The binder covers a patch of strands and neighbouring loops on a bacterial DUF1905 domain-containing protein. Aromatic side chains line the strands, while the loops mix prolines and a methionine with polar and charged groups. The binder, a 73-residue minibinder, lays two helices across this surface. All structures and binding effects described here come from calculation, with none measured.

Target: MAKTASKIRFKAKLLQPAEADSWTFLTLPKEVSAKLPSRSMTAVEGTINGFAFRATLQPDGEGSHWLKVEREMSEAAGAKAGDIVVLEIAPAAEEVQLRSVVQRRRHHDHQRKEHRTPSSLSG

Starting binder: SLEEAIREFKKDFKDFEIIAKYMLRQRLEEEVEEKGANEEEEAELRKIYEREFEKYLKNWIKDYLEYLERRNQ

Backbone model:
Amino acid sequence: MAKTASKIRFKAKLLQPAEADSWTFLTLPKEVSAKLPSRSMTAVEGTINGFAFRATLQPDGEGSHWLKVEREMSEAAGAKAGDIVVLEIAPAAEEVQLRSVVQRRRHHDHQRKEHRTPSSLSG
Amino acid sequence: SLEEAIREFKKDFKDFEIIAKYMLRQRLEEEVEEKGANEEEEAELRKIYEREFEKYLKNWIKDYLEYLERRNQ
């Protein structure tokens, strides 16, 4: 039974920059982002106003994440810019496997022989 | 392919730039109003938020490149 599948529930406001013709975005509270397995691109699954989705969260450059919400997704959630939505998310299964792979890579590097000699010889 | 990765990066970067500038502009406007900043104080705040954007951009690029590296392994 995987221990990384905790669901996190939070509220966020949909925001729409003028340049965003067909999409909105929301940001995660810092305390929610801190519970995720990565500070960078992080695959999640869950619900937005009860509508199921999978997406990749992007880092926001200040220690949290944001989610791009395409028109299809906001329409399915019954929400538009300015609305507060309820999300419930957990890391997707591939995020758990990625953490395990990273941890294993540290074992291999100790075997290399280090003999670098400067060749200051005359030409 | 490398061409697809570059195209995806450019698209994601454009989205990040739009979002980050939107958020920082909102924070600047709110702080100016809350403090009753005059023109000189507002100009100083603007410089601070411009530095914050550069910092967030550097952090975002670093995180994105790390993601691309791990995805290829």
């Amino acid at each position: 039974m995987a221990k990384t599948a905790s669901k996190i529930r939070f509220k966020a406001k949909l925001l729409q920059p003028a340049e965003a013709d067909s999409w909105t975005f929301l940001t995660l509270p810092k305390e929610v982002s801190a519970k995720l397995p990565s500070r960078s691109m992080t695959a999640v699954e869950g619900t937005i106003n009860g509508f199921a989705f999978r997406a990749t969260l992007q880092p926001d450059g200040e220690g949290s994440h944001w989610l791009k919400v395409e028109r299809e997704m906001s329409e399915a959630a019954g929400a538009k810019a300015g609305d507060i939505v309820v999300l419930e998310i957990a890391p997707a299964a591939e995020e758990v496997q990625l953490r395990s792979v990273v941890q294993r890579r540290r074992h291999h590097d100790h075997q290399r022989k280090e003999h670098r000699t400067p060749s200051s010889l005359s030409g | 392919s490398l061409e697809e990765a570059i195209r995806e990066f450019k698209k994601d970067f454009k989205d990040f730039e739009i979002i980050a500038k939107y958020m920082l502009r909102q924070r600047l406007e709110e702080e100016v109003e809350e403090k009753g900043a005059n023109e000189e104080e507002e100009a100083e705040l603007r410089k601070i938020y411009e530095r914050e954007f550069e910092k967030y951009l550097k952090n975002w690029i670093k995180d994105y490149l790390e993601y691309l590296e791990r995805r290829n392994q």

Each mutant is built on and compared with the reference, the best design so far, which at first is the starting binder.

## Mutant 1: D12T/Y22I/W60I

Binder Asp12 rests on target Gln58, and binder Trp60 on target Pro59. Binder Tyr22 spreads over the target's Leu15, Gln16, Pro17 and Phe25. With all three replaced, predicted affinity falls steeply. The model finds no reliable placement for the binder, so new contacts cannot be read. Removing two broad rings probably costs much of the packing, though no edit can be blamed individually.

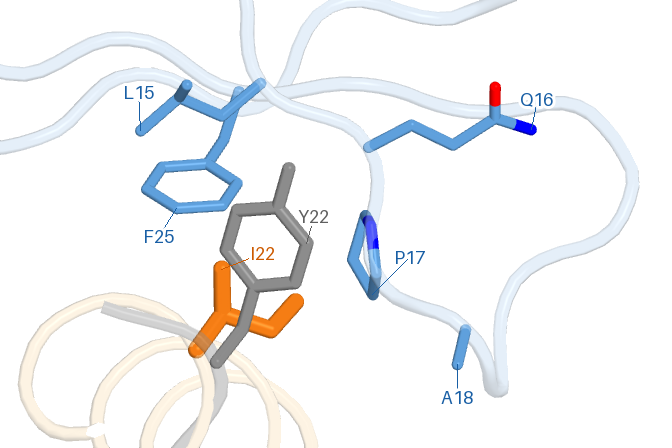
Y22I beside target Leu15, Gln16, Pro17 and Phe25, with the old side chain gray, the new one orange and target residues blue. Dashes in these pictures mark polar contacts in a single prediction; some don't hold up in repeat predictions, and the text doesn't count them.

## Mutant 2: I18M/Y67R/Q73N

The binder's Ile18 touches target Pro17, Glu19 and Trp23, its Tyr67 lies on target Met41, and its Gln73 has no lasting partner. The calculation strongly disfavors this combination. Binder Met18 misses Pro17, Arg67 still reaches Met41, and the binder shifts, breaking the hydrogen bond from its Asn59 to the target's Gly61 backbone. Arginine may cover methionine less well than a ring does, but the edits are not separated.

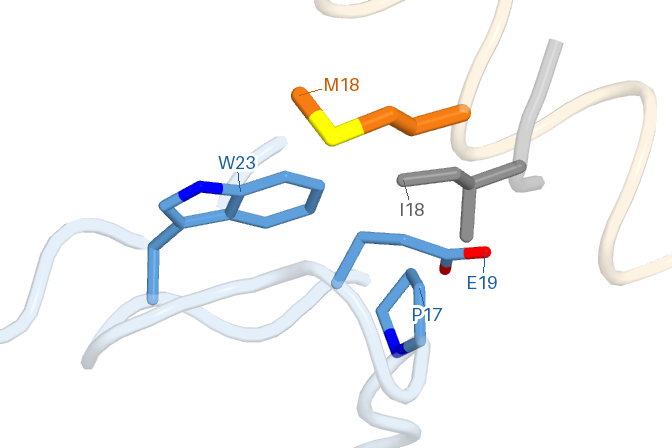
I18M with target Pro17, Glu19 and Trp23.

## Mutant 3: I19V

Binder Ile19 sits against the target's aromatic cluster of Trp23, Phe25 and Trp66. Trimming it by one methyl group is predicted to be helpful, and this mutant becomes the reference. Valine reaches the same rings, so the contacts alone do not explain the gain; perhaps the smaller side chain lets the helix settle more comfortably.

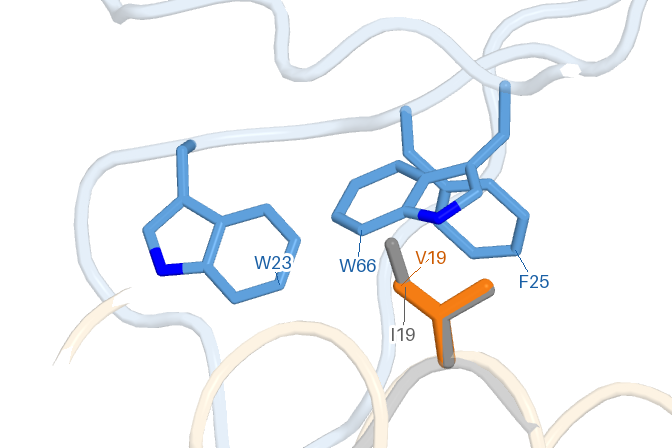
I19V with target Trp23, Phe25 and Trp66, the old binder laid onto the new pose.

## Mutant 4: D63N

Asp63, on the binder's second helix, touches target Ser40 and Pro59 and shares a backbone hydrogen bond with Ser40. With the amide in place of the acid, computed binding goes down. Asparagine keeps both neighbours but loses the hydrogen bond, while binder Asp12 and Phe16 part from target Gln58 and Asp60, respectively. The cost may lie in looser seating more than in the missing charge.

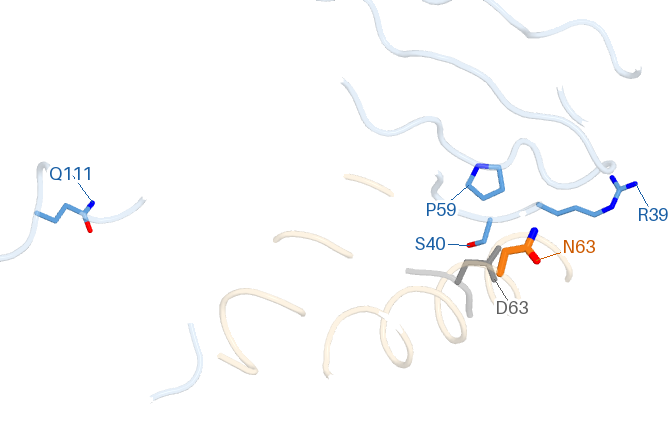
D63N with target Arg39, Ser40 and Pro59.

## Mutant 5: F16Q

In the reference, binder Phe16 lies against target Asp60 and Trp66. Glutamine here is predicted to be harmful. It hydrogen-bonds to Trp66 but leaves Asp60, and as the binder moves, its Tyr56 loses a hydrogen bond to target Glu62. A new polar bond apparently does not repay the loss of a flat, nonpolar ring.

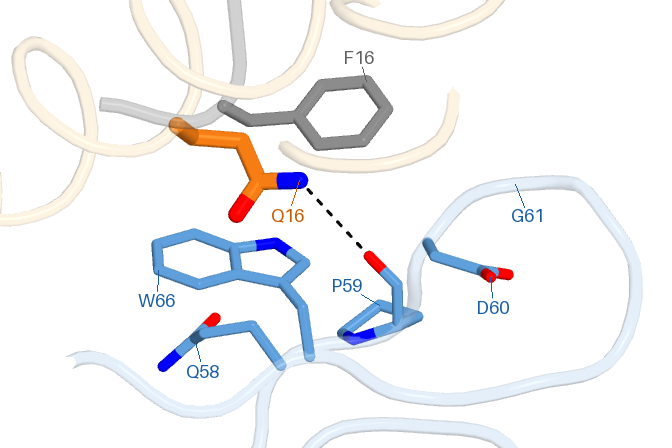
F16Q with target Gln58, Asp60 and Trp66.

## Mutant 6: Y64H

Binder Tyr64 helps cover target Met41. Predicted affinity drops when it becomes histidine. The new ring still meets Met41, although the binder repositions. Being smaller and more polar, histidine is probably a poorer match for the greasy methionine.

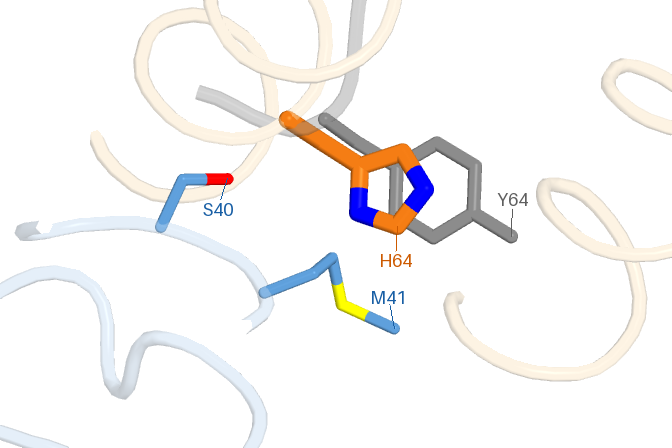
Y64H with target Ser40 and Met41.

## Mutant 7: R27Q

Binder Arg27 forms a salt bridge with target Glu62. The change to glutamine is predicted to be harmless, with no gain either, so the reference stays. Gln27 has no persistent target contact, suggesting that the bridge was worth little, as is common for ion pairs exposed to water.

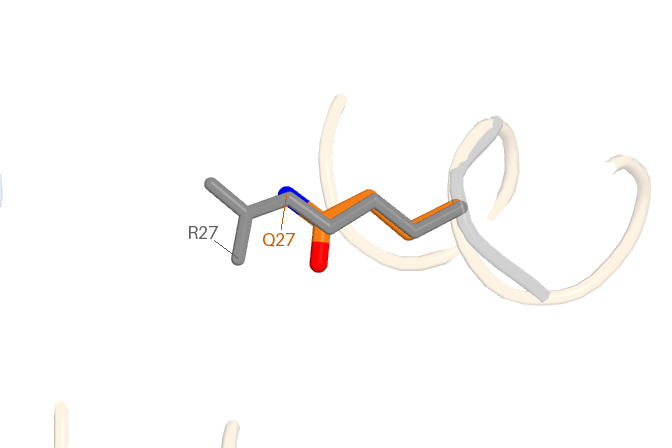
R27Q, with the old binder laid onto the new pose and no target residue near enough to draw.

## Mutant 8: F13L/Y56R/D63L

Binder Phe13 has no regular contact with the target. Binder Tyr56 lies along target Gly61 and Glu62, hydrogen-bonding to the latter, and binder Asp63 meets target Ser40 and Pro59. Computed binding goes up, and all three edits join I19V in the new reference.

In a shifted pose, binder Arg56 forms a salt bridge with Glu62, while binder Arg27 gives up its own. Leu63 keeps the old contacts, including the backbone hydrogen bond, and adds target Arg39, so an acid is not required here. Charge pairing and extra nonpolar packing are both plausible contributors, but the credit cannot be divided.

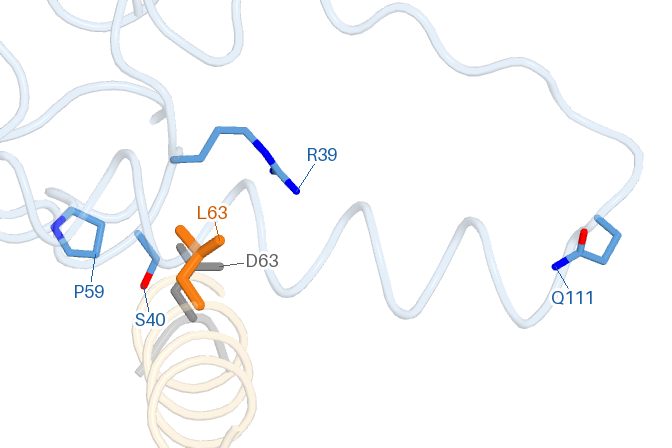
D63L with target Arg39, Ser40 and Pro59.

## Mutant 9: M23L/R25E/E52K

The binder's Met23 touches target Phe25, its Arg25 pairs with target Glu19, and its Glu52 sits near the like-charged target Glu62. Predicted affinity is essentially unchanged, and the edits are not kept. The binder shifts, with its Leu23 reaching target Thr27 as well as Phe25, while neither reversed charge finds a stable partner. Losing a salt bridge may offset relieving a repulsion, or both may matter little.

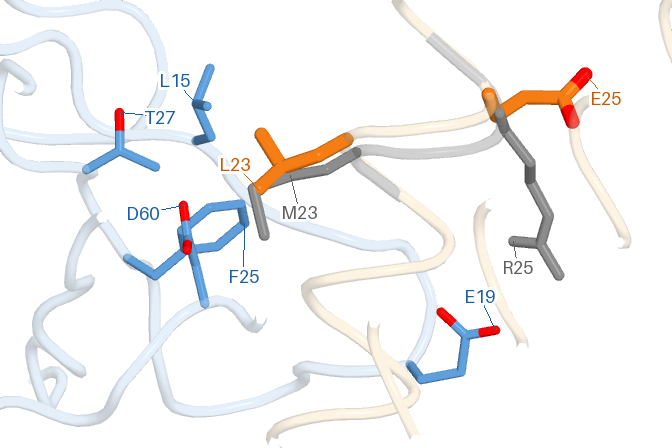
M23L and R25E with target Glu19, Phe25 and Thr27.

## Mutant 10: V19W

Binder Val19 nestles among target Trp23, Phe25 and Trp66. Tryptophan in its place is disfavored by the calculation. The indole keeps Phe25 and Trp66 but trades Trp23 for target Asp60, and the binder is displaced. Together with valine's advantage over isoleucine, this suggests a site with little spare room.

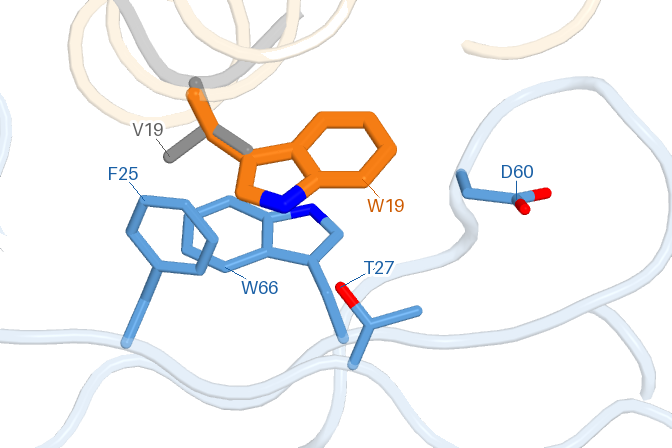
V19W with target Phe25, Thr27, Asp60 and Trp66, the old binder laid onto the new pose.

## Mutant 11: D15F/V19W/R25L

Binder Asp15 lies against target Trp66 and Lys68, forming a salt bridge with the lysine. Binder Val19 occupies the aromatic cluster, and binder Arg25 pairs with target Glu19. Computed binding goes down sharply, further than with V19W alone. Both salt bridges vanish, binder Phe15 touches target Trp23 and Lys68, and Trp19 again misses Trp23. In the altered pose, binder Tyr22 also loses target Gln16. Two bulky rings a helical turn apart may crowd the strands, compounding the loss of charge pairing.

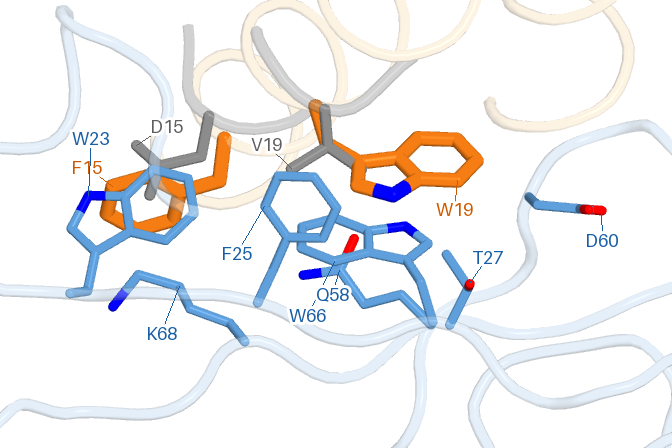
V19W and D15F with target Trp23, Phe25, Trp66 and Lys68.

## Mutant 12: D15W/I18R/R56Y

The binder's Asp15 and Arg56 form salt bridges with target Lys68 and Glu62, respectively, and its Ile18 touches target Pro17, Glu19 and Trp23. This set is predicted to be harmful. The binder moves, its Trp15 resting on Trp23 and Lys68 without an ion pair and its Arg18 retaining only Pro17. Binder Tyr56 returns to hydrogen-bonding with Glu62, which pairs with binder Arg27 again. Both mutants with a ring at position 15 fare poorly, hinting that aspartate suits it better, though neither isolates that edit.

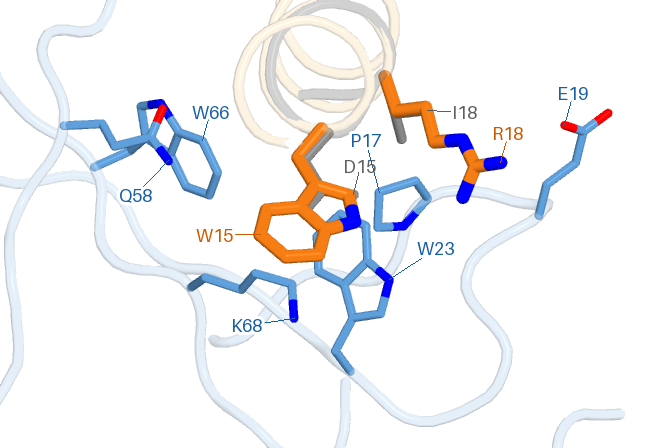
D15W and I18R with target Pro17, Glu19, Trp23, Trp66 and Lys68.

## Mutant 13: E66Q

Binder Glu66 makes no sustained contact with the target. The calculation is indifferent to neutralizing it, and the reference stands. The pose changes, but glutamine is equally unengaged, which probably explains the lack of effect.

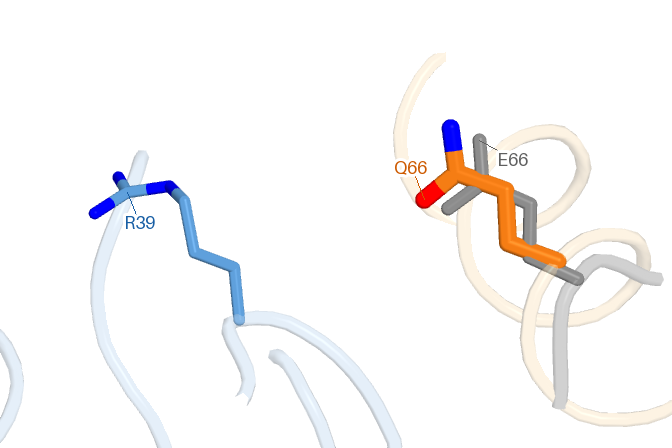
E66Q near target Arg39.

## Mutant 14: E17K/I48V/W60Y

Binder Glu17 and Ile48 have no consistent target partners, whereas binder Trp60 lies on target Pro59 and hydrogen-bonds to target Gln58. Computed binding holds about level, so the edits are dropped. Tyr60 reproduces both interactions, and the other two positions remain uninvolved. A ring carrying a hydrogen-bonding group seems to be enough here.

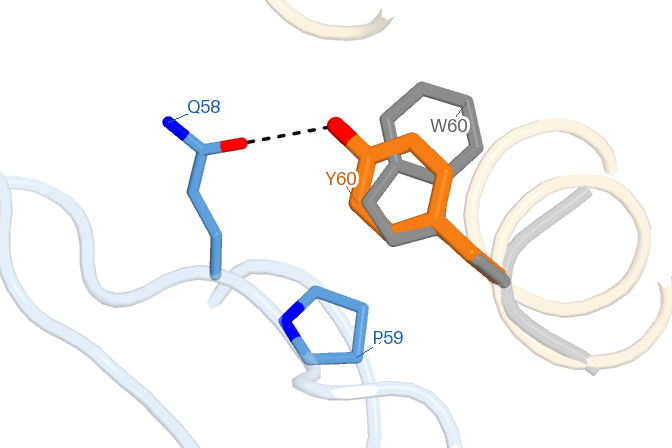
W60Y with target Gln58 and Pro59, the old binder laid onto the new pose.

## Mutant 15: K11E

Binder Lys11 sits close to another positive charge, target Lys68. Reversing the binder's charge leaves predicted affinity about where it was, and the reference is retained. The binder shifts, yet Glu11 forms no lasting bridge. The original repulsion was probably weak, since flexible lysines can avoid each other.

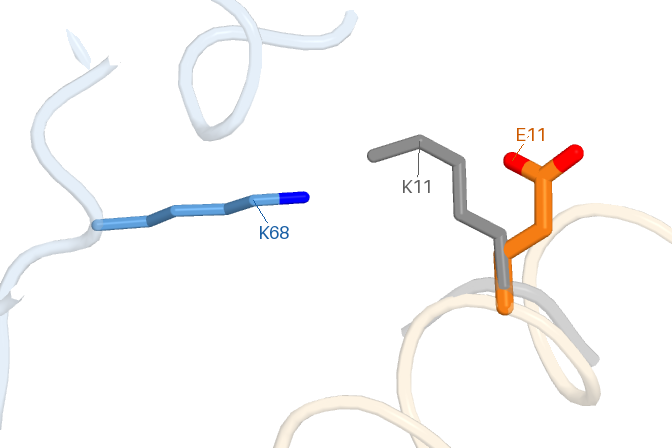
K11E with target Lys68.

## Mutant 16: I18K

Binder Ile18 leans on target Pro17, Glu19 and Trp23. Lysine is predicted to be harmless but no better, and is not adopted. It touches the same residues, presumably using its long carbon chain in place of isoleucine's, without forming a salt bridge to Glu19.

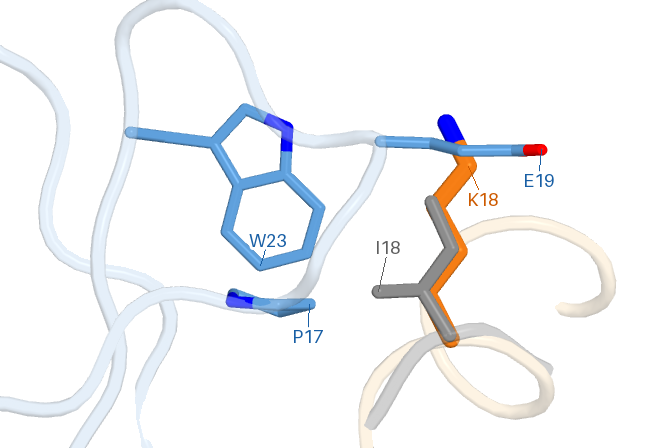
I18K with target Pro17, Glu19 and Trp23.

## What this target wants

The best design is mutant 8, carrying F13L/I19V/Y56R/D63L. Its predicted binding is far better than that of the starting binder, and its interface is modelled with confidence.

Final binder: SLEEAIREFKKDLKDFEIVAKYMLRQRLEEEVEEKGANEEEEAELRKIYEREFEKRLKNWIKLYLEYLERRNQ

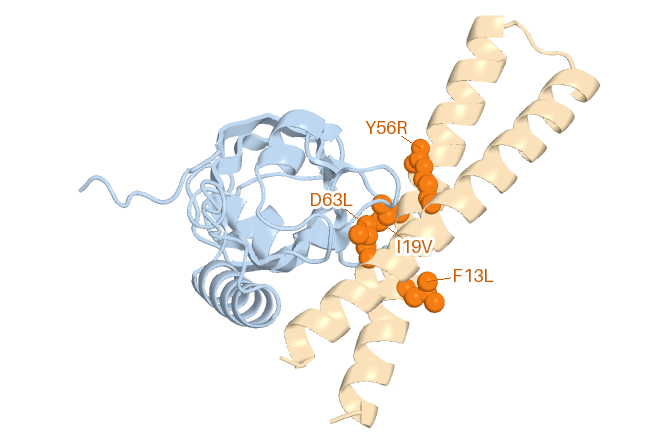
The final complex, with the target pale blue, the binder pale orange and side chains that differ from the start as orange spheres.

On the binder's first helix, the predictions favor a small nonpolar residue at position 19, against target Trp23, Phe25 and Trp66, with a phenyl ring nearby at 16. Binder Tyr22 over the target's Leu15 to Pro17 stretch and binder Asp15 opposite target Lys68 look worth keeping, although they change only alongside other edits. Position 18 accepts isoleucine or lysine.

On the second helix, they favor tyrosine over histidine at 64, which covers target Met41 together with binder Tyr67. Tryptophan or tyrosine serves at 60, against target Pro59. The best design also pairs binder Arg56 with target Glu62, sets binder Leu63 against target Arg39, Ser40 and Pro59, and keeps binder Asn59 bonded to the target's Gly61 backbone.

The predictions argue against bulk at binder position 19, probably against rings at 15, and against swapping the packing rings for smaller or more polar groups. Adjusting peripheral charges, as at binder positions 11, 27 and 66, brings little computed benefit.